# Side-chain changes in an antibody Fv against a stress-response A/B barrel protein

The starting design is an antibody Fv modelled across the helices and an adjoining strand of its target, a bacterial stress-response A/B barrel domain-containing protein. All structures and binding outcomes described here are computed, not measured.

Target sequence: MIEHIVLLAWKEGTPHAEQERLLRELLALKEQIPGIVSVSGGENFSARSQGYHHGFLVTFKDRASLDAYGPHKAHQRVVAQLQPVLQSILVLDFERATE

Starting design: VH: QITLKESGPTLVKPTQTLTLTCTVSGFSLTDYRVHWIRQPPGKALEWLGVIWSTGETDYNAAFMSRLTITKDNSKNQVVLTMNNMDPVDTATYYCARLGYFSPEENYWGQGTLVTVSS VL: DIQMTQSPSSLSASVGDRVTITCKASQDIFFLLAWYQQKPGKAPKLLIYDASNRQTGVPDRFSGSGYGTDFTFTISSLQPEDIATYFCQQDLLLPYTFGQGTKLEIK

The predicted pose of the binder on its target:
């Protein structure tokens, strides 16, 4: 299982409704892109946010599924909408640790 | 060891169709996508398109009217076909496996120079 | 399409010099930028990915920095074997696009 975490910081002045709409577009990718086990995301309410407004988490079956997700046309369509309104992103990719 | 190798004609006449084959080793075409990228002499690299593990394709809009990428998974071969070649299409043609979220997974063929002249 | 503009187009420097090459994206690409080295007749070789991460086996003298639209590639102390063309690539959106290259020569 591969965990893909993305933190989103929006450009100043981006409407909150647009932020929420784009987050929902990201969450909807589970229905469009194979190899996704689960998705989640939401508004960051932590005081330790470092300016990141939202978090987005995707669980993939394997590394190949994660890598195919990036340039997938459905994902690219959302990325093109994010590009003009995102200030920054932070990405963590890791294999789920076993206990 | 992961390798890609381009093969095909090195000289093509204007209006002819170019066919290049990329033979891959060390990975399965059912698991990984393959890109085609070209470089005109002394100029920037140009991304031509990609064939996905599923067999679906995406093409650069500038070339899509005359570009076809196909593959044979059992032969480990990806085939580039470009119609109506012109001298401006003279370039070194590369096939590559390029990771998106694992960009360190970056593998290029050696390239093949294709000259288009009468 | 995202245009990548590279500067300078050519550069001549002495062994031991610090070399700096810049790349500007026409749109915000965050950190999604790679730097390649290409020697005559050879395929591109990835040196730096995600703006600042060195590829395995790449010497410490090569580094990159930047975020957004403006990116810098640096060779801290030029070596004779560094004669090559260097270019950037954005990998945020298809089509992938590349800088026109900087031809580096050693005097």
């Amino acid at each position: 299982m591969i965990e893909h975490i993305v933190l989103l910081a929006w450009k100043e002045g981006t409407p909150h409704a647009e932020q929420e709409r784009l987050l929902r577009e990201l969450l909807a990718l589970k229905e469009q892109i194979p190899g996704i086990v689960s998705v989640s995301g939401g508004e960051n309410f932590s005081a330790r946010s470092q300016g990141y407004h939202h978090g987005f988490l995707v669980t993939f079956k394997d590394r190949a599924s994660l890598d195919a997700y990036g340039p997938h046309k459905a994902h690219q369509r959302v990325v093109a909408q994010l590009q003009p309104v995102l200030q920054s992103i932070l990405v963590l990719d890791f294999e789920r640790a076993t206990e | 060891q992961i390798t890609l190798k381009e093969s095909g004609p090195t000289l093509v006449k204007p209006t002819q169709t170019l066919t290049l084959t990329c033979t891959v080793s060390g990975f399965s075409l059912t698991d990984y996508r393959v890109h085609w990228i070209r470089q005109p002499p002394g100029k920037a690299l140009e991304w031509l398109g990609v064939i996905w593990s599923t067999g679906e394709t995406d093409y650069n809009a500038a070339f899509m009217s005359r570009l076809t990428i196909t593959k044979d998974n059992s032969k480990n071969q990806v085939v580039l076909t470009m119609n109506n070649m012109d001298p401006v299409d003279t370039a070194t043609y590369y096939c590559a496996r390029l990771g998106y979220f694992s960009p360190e997974e970056n593998y290029w063929g050696q390239g093949t120079l294709v000259t288009v002249s009468s | 399409d995202i245009q990548m503009t590279q500067s300078p187009s050519s550069l001549s420097a002495s062994v031991g010099d610090r070399v700096t090459i810049t790349c500007k994206a026409s749109q915000d690409i965050f950190f999604l930028l790679a730097w390649y080295q290409q020697k005559p007749g050879k395929a591109p070789k990835l040196l730096i990915y995600d703006a600042s991460n060195r590829q395995t086996g790449v010497p410490d003298r090569f580094s990159g920095s930047g975020y957004g639209t403006d990116f810098t590639f640096t060779i801290s102390s030029l070596q004779p074997e560094d004669i090559a063309t260097y270019f950037c690539q954005q990998d945020l959106l298809l089509p992938y696009t590349f800088g026109q290259g900087t031809k580096l020569e050693i005097k």

Numbering is sequential along each chain. Heavy-chain Arg33, Ser102 and the CDR-H3 backbone converge on target Asp67, while heavy-chain Phe101 lies against target His4, Leu66, Tyr69 and Gly70. CDR-H2 covers target Pro71 and His72. On the light-chain side, CDR-L3 follows the target helix bearing Gln76, Val79 and Ala80, and CDR-L1 spans target Gln83 to Ile89. Each mutant is compared with the reference, the best design up to that point.

## CDR-H3 and its neighbors

The heavy-chain Gly99Lys change replaces a CDR-H3 glycine that only grazes target Asp67. With it, the binder is predicted to hold the target less firmly, and glycine stays. The mutant cannot be placed reliably on the target. Although lysine could in principle pair with the aspartate, the loop may lack room for it or need glycine's flexibility.

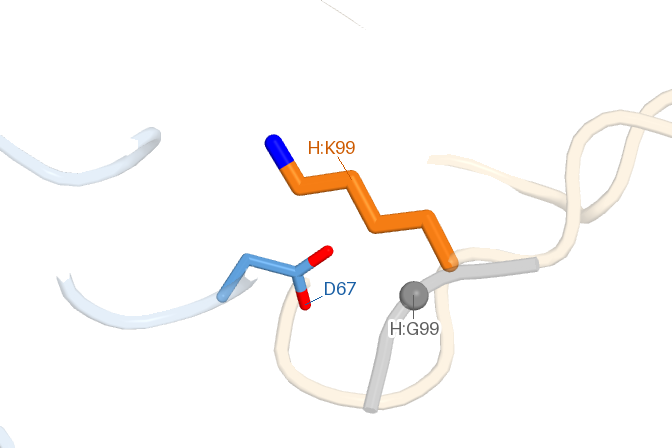
Heavy-chain Gly99Lys is overlaid on the reference pose near target Asp67, with the old residue gray, the new one orange and the target blue. Throughout, dashed lines are the polar contacts of just the one model drawn; the text goes by what most predictions agree on, which may be fewer bonds.

Light-chain Leu93Thr alters a CDR-L3 residue resting against target Gln76, Val79 and Ala80. Where this change is made, predicted affinity slips, so leucine is retained. The binding geometry is uncertain, but a shorter, polar side chain probably covers this largely nonpolar patch less well.

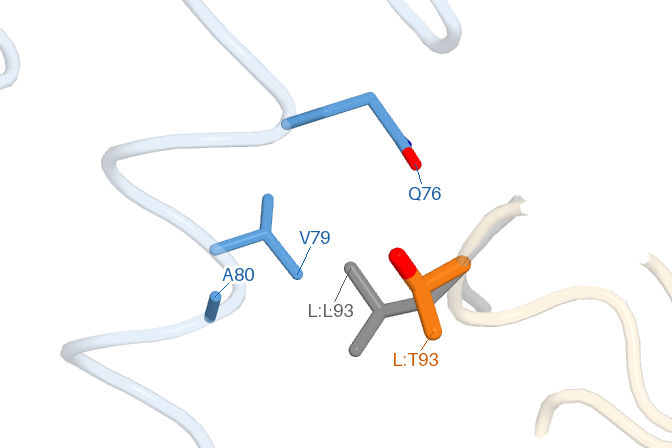
Light-chain Leu93Thr is overlaid on the reference pose beside target Gln76, Val79 and Ala80.

Heavy-chain Trp52Phe shrinks the CDR-H2 ring that covers target Ala68, Pro71 and His72. The mutant's computed affinity comes out behind that of the reference, which stands. No dependable model of the complex emerges; a phenyl ring may simply fit this surface less well than the indole.

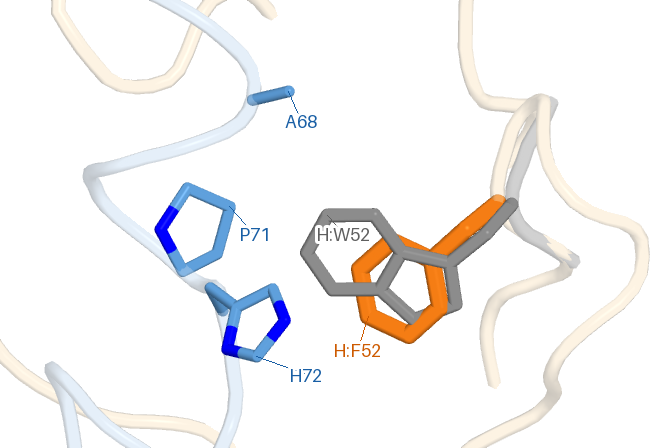
Heavy-chain Trp52Phe is overlaid on the reference pose beside target Ala68, Pro71 and His72.

Heavy-chain Ser102Gly removes a CDR-H3 side chain that hydrogen-bonds to target Asp67. The change is expected to make the binder inferior to the reference and is not kept. The mutant's placement is unresolved, though loss of the hydroxyl and a looser loop are both plausible costs.

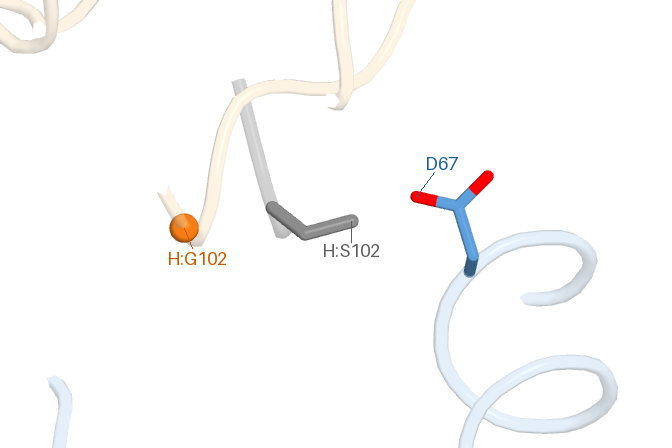
Heavy-chain Ser102Gly is overlaid on the reference pose next to target Asp67.

## CDR-L1 and CDR-H2

Light-chain Phe31Tyr adds a hydroxyl to a CDR-L1 ring lying against Ile89 on the target strand. With this change, the binder is predicted to hold the target far more firmly, and the mutant becomes the reference. Tyrosine meets the same isoleucine, so the contacts do not explain the gain.

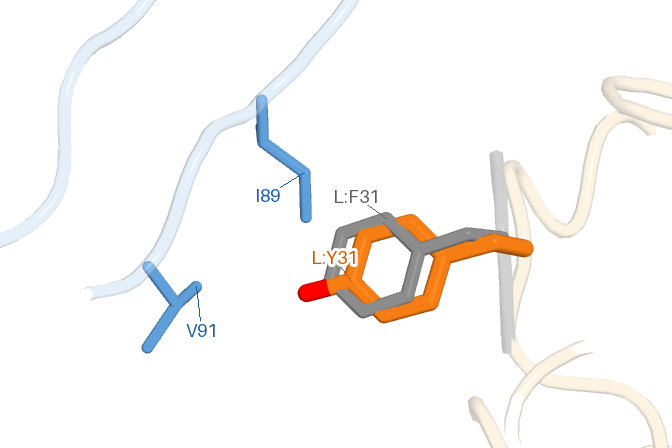
Light-chain Phe31Tyr is shown with target Ile89 and Val91.

The next mutant combines heavy-chain Trp52Leu with light-chain Gln27Thr. The tryptophan covers target Ala68, Pro71 and His72, whereas the glutamine only brushes target Gln83. Where both changes are made, predicted affinity climbs, and both are carried forward.

Leucine keeps the contacts with target Pro71 and His72 but leaves Ala68, and threonine lies against target Gln83 and hydrogen-bonds to it. Heavy-chain Asp31 now reaches target Ala64, and heavy-chain Glu56 and the Arg33 backbone gain hydrogen bonds to target His72 and Asp67, respectively. In exchange, heavy-chain Asp58 loses its salt bridge to target Lys73, and heavy-chain Tyr100 loses contacts with target Asp67 and Pro71. The smaller leucine may let the heavy chain resettle, but neither change can be credited alone.

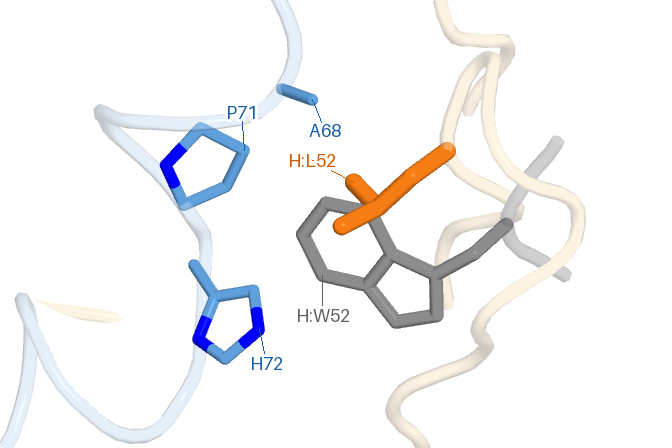
Heavy-chain Trp52Leu is shown with target Ala68, Pro71 and His72.

## The helical face and adjoining strand

Heavy-chain Tyr100Thr is paired with light-chain Leu93Met. In the reference, the tyrosine touches target Gly70 and hydrogen-bonds to Gln76, while the leucine covers target Val79 and Ala80. The mutant's computed affinity comes out far behind, and neither change is kept. Its position on the target is uncertain. Losing the ring, substituting a more flexible chain for leucine, or both could loosen the fit along the helices.

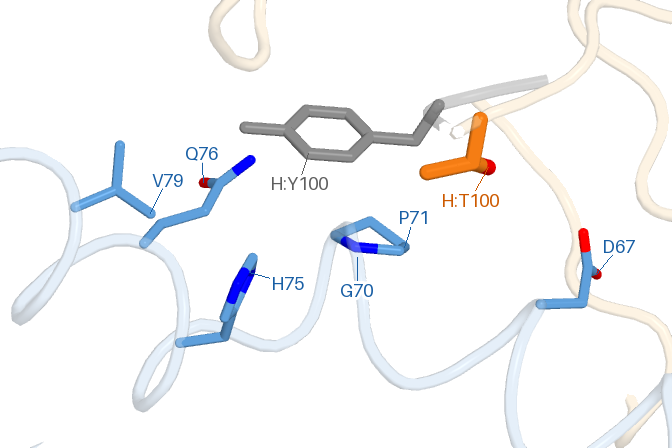
Heavy-chain Tyr100Thr is shown with target Asp67, Gly70, Pro71, His75, Gln76 and Val79.

Light-chain Leu93Ile changes only the branching of the side chain over target Val79 and Ala80. In predicted binding, this mutant is inferior to the reference, and leucine remains. Isoleucine reaches the same residues, which suggests that shape matters here as well as hydrophobicity.

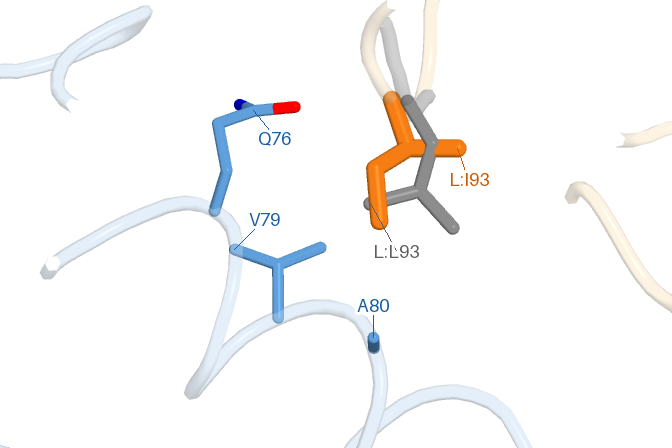
Light-chain Leu93Ile is shown with target Gln76, Val79 and Ala80.

Heavy-chain Arg33Glu is combined with light-chain Tyr31Glu. The CDR-H1 arginine forms a salt bridge and hydrogen bonds with target Asp67 and touches Pro71; the tyrosine now only skims target Ile89. With these changes, the binder is predicted to hold the target far less firmly, and both are dropped. No reliable arrangement is obtained. Repulsion between heavy-chain Glu33 and target Asp67 is plausible, but cannot be separated from the light-chain change.

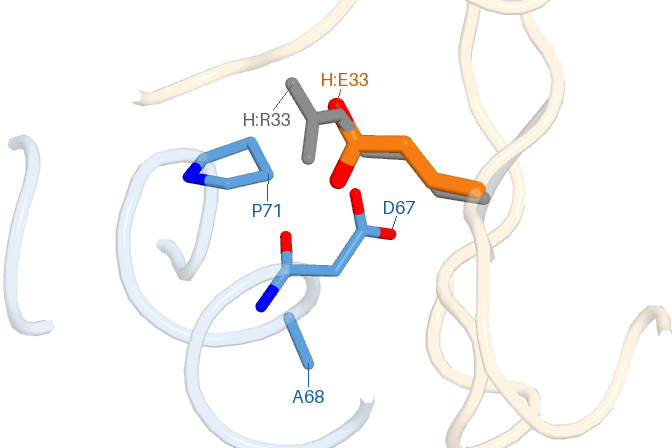
Heavy-chain Arg33Glu is overlaid on the reference pose beside target Asp67, Ala68 and Pro71.

Light-chain Asp28Tyr alters a CDR-L1 residue whose backbone hydrogen-bonds to target Gln83. Where it is made, modelled affinity is roughly preserved, and the reference is unchanged. Tyrosine keeps that bond and lies against target Gln87, hydrogen-bonding to its side chain and backbone. Light-chain Phe30 and Tyr67 gain contact with target Ser88, while heavy-chain Glu56 loses packing against target His72. The added bonds may do little more than replace bonds to water.

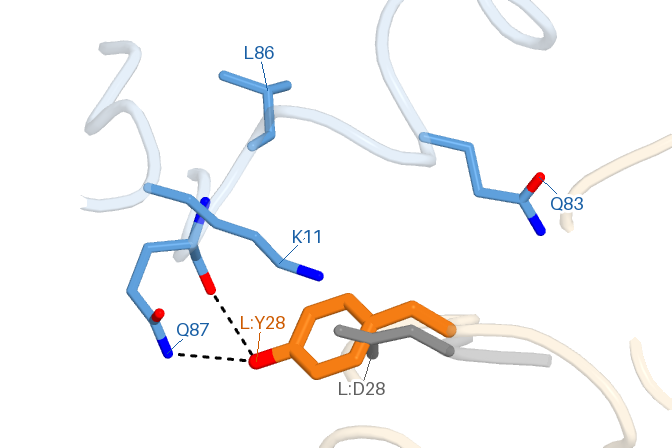
Light-chain Asp28Tyr is shown with target Lys11, Gln83, Leu86 and Gln87.

Heavy-chain Leu52Trp and Thr54Phe enlarge two CDR-H2 residues, the first resting on target Pro71 and His72, the second just reaching target Pro34. Set against the reference, the mutant's predicted affinity comes out far behind, and the pair is discarded. Tryptophan regains target Ala68, and phenylalanine only grazes His72. The surrounding heavy-chain contact shifts that accompany Trp52Leu are reversed. Position 52 therefore seems to govern how the heavy chain sits, although the phenylalanine may share in the loss.

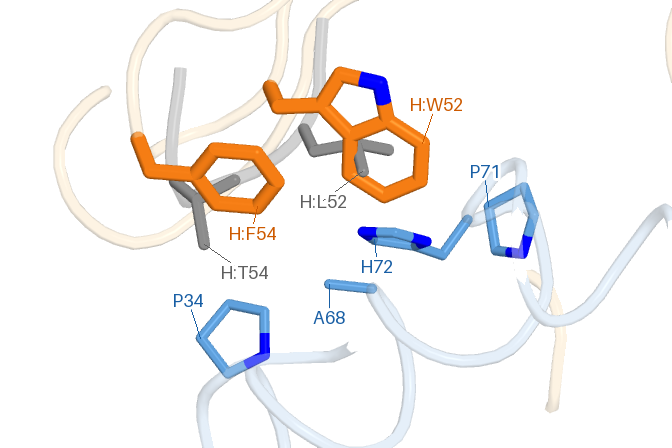
Heavy-chain Leu52Trp and Thr54Phe are shown with target Pro34, Ala68, Pro71 and His72.

Light-chain Leu94Tyr replaces a CDR-L3 residue that contacts target Pro71 and Gln76 and bonds to the latter through its backbone. The change is expected to make the binder far inferior to the reference and is not adopted. Tyrosine preserves these contacts, and light-chain Tyr67 gains target Ser88. However, heavy-chain Asp31 loses target Ala64, and heavy-chain Leu52 and Glu56 lose interactions with target His72. The larger ring may displace the neighboring heavy-chain loops.

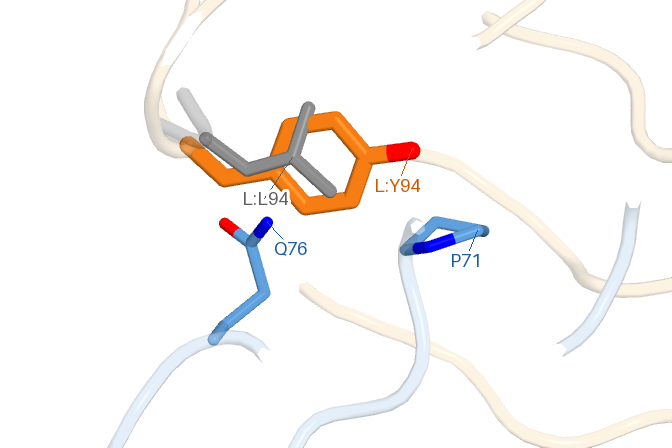
Light-chain Leu94Tyr is shown with target Pro71 and Gln76.

## The target Asp67 region and the rim

Heavy-chain Glu105Leu removes a CDR-H3 charge that has no persistent contact with the target. With this change, the binder is predicted to hold the target far less firmly, so glutamate stays. The mutant cannot be positioned with confidence, and direct contacts offer no explanation. Glutamate might support the loop's conformation.

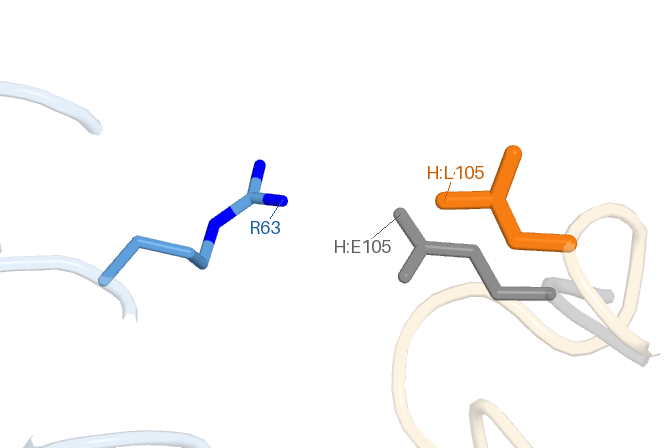
Heavy-chain Glu105Leu is overlaid on the reference pose with target Arg63.

Heavy-chain Arg33Ser shortens the side chain that forms a salt bridge with target Asp67 and leans on Pro71. Where this change is made, predicted affinity climbs sharply, and the mutant becomes the reference. Serine hydrogen-bonds to target Asp67 through both backbone and hydroxyl, while heavy-chain Tyr100 trades its bond to target Gln76 for contact with His75. A compact donor may satisfy the aspartate without the cost of burying and ordering an arginine.

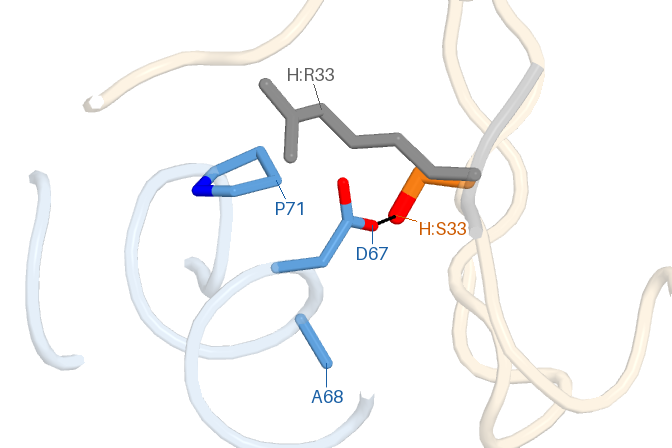
Heavy-chain Arg33Ser is shown with target Asp67, Ala68 and Pro71.

Light-chain Tyr31Val removes a ring that lightly brushes target Ile89 and Val91. The mutant's computed affinity comes out about even with the reference, which keeps tyrosine. Valine makes no lasting target contact, so neither ring nor hydroxyl appears necessary in this background.

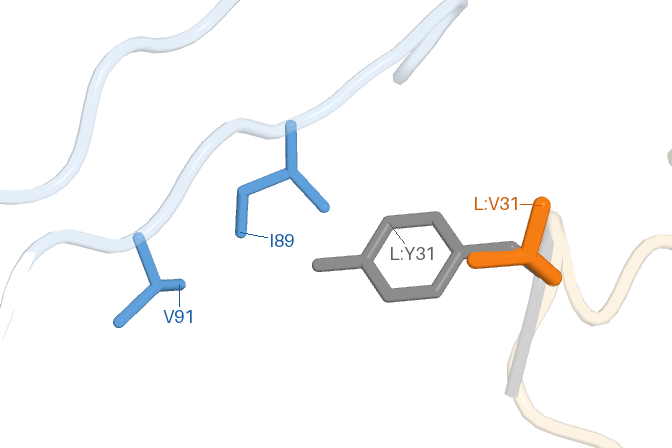
Light-chain Tyr31Val is shown with target Ile89 and Val91.

Heavy-chain Glu56Asn shortens and neutralizes a CDR-H2 side chain that hydrogen-bonds to target His72. In predicted binding, the mutant is about on par with the reference, and glutamate is retained. Asparagine scarcely reaches the histidine, suggesting that the bond contributes little.

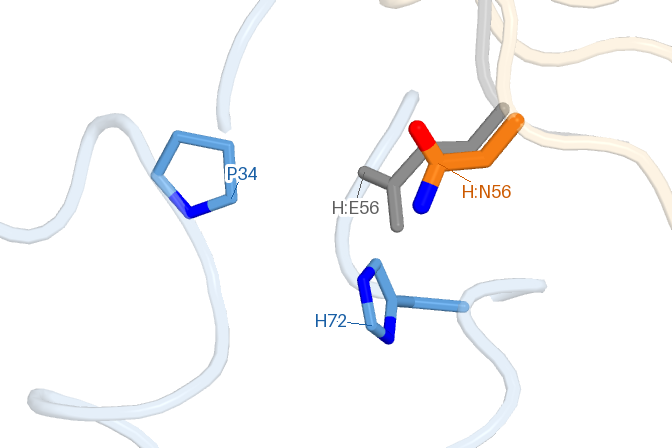
Heavy-chain Glu56Asn is shown with target Pro34 and His72.

## The interface as a whole

The best design carries heavy-chain Arg33Ser and Trp52Leu with light-chain Gln27Thr and Phe31Tyr. It is predicted to bind far better than the starting design, and its interface is modelled with confidence.

Final design: VH: QITLKESGPTLVKPTQTLTLTCTVSGFSLTDYSVHWIRQPPGKALEWLGVILSTGETDYNAAFMSRLTITKDNSKNQVVLTMNNMDPVDTATYYCARLGYFSPEENYWGQGTLVTVSS VL: DIQMTQSPSSLSASVGDRVTITCKASTDIFYLLAWYQQKPGKAPKLLIYDASNRQTGVPDRFSGSGYGTDFTFTISSLQPEDIATYFCQQDLLLPYTFGQGTKLEIK

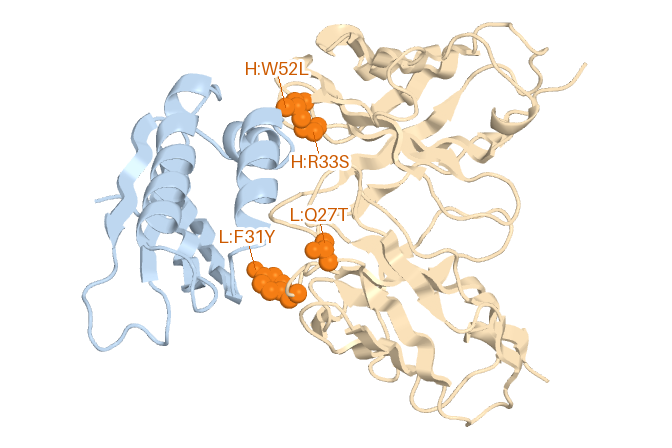
The final complex is shown with the target pale blue, the binder pale orange and the side chains that differ from the start as orange spheres.

The predictions favor small hydrogen-bond donors around target Asp67, namely serines at heavy-chain 33 and 102. Nearby, heavy-chain Tyr100 and Phe101 supply aromatic packing around target Gly70 and His75, though neither is tested alone. Leucine is favored at light-chain 93, over target Val79 and Ala80, and at light-chain 94, against target Pro71 and Gln76. Heavy-chain Leu52, on target Pro71 and His72, and light-chain Thr27, on target Gln83, are supported as a pair.

The rim appears more tolerant. Light-chain 28 accepts tyrosine and heavy-chain 56 accepts asparagine, while at light-chain 31 tyrosine is preferred to phenylalanine and valine can stand in for it. The predictions argue against lysine at heavy-chain 99, leucine at heavy-chain 105, β-branched residues at light-chain 93 and tyrosine at light-chain 94. With less certainty, they also disfavor aromatic bulk in CDR-H2 and an acidic side chain facing target Asp67.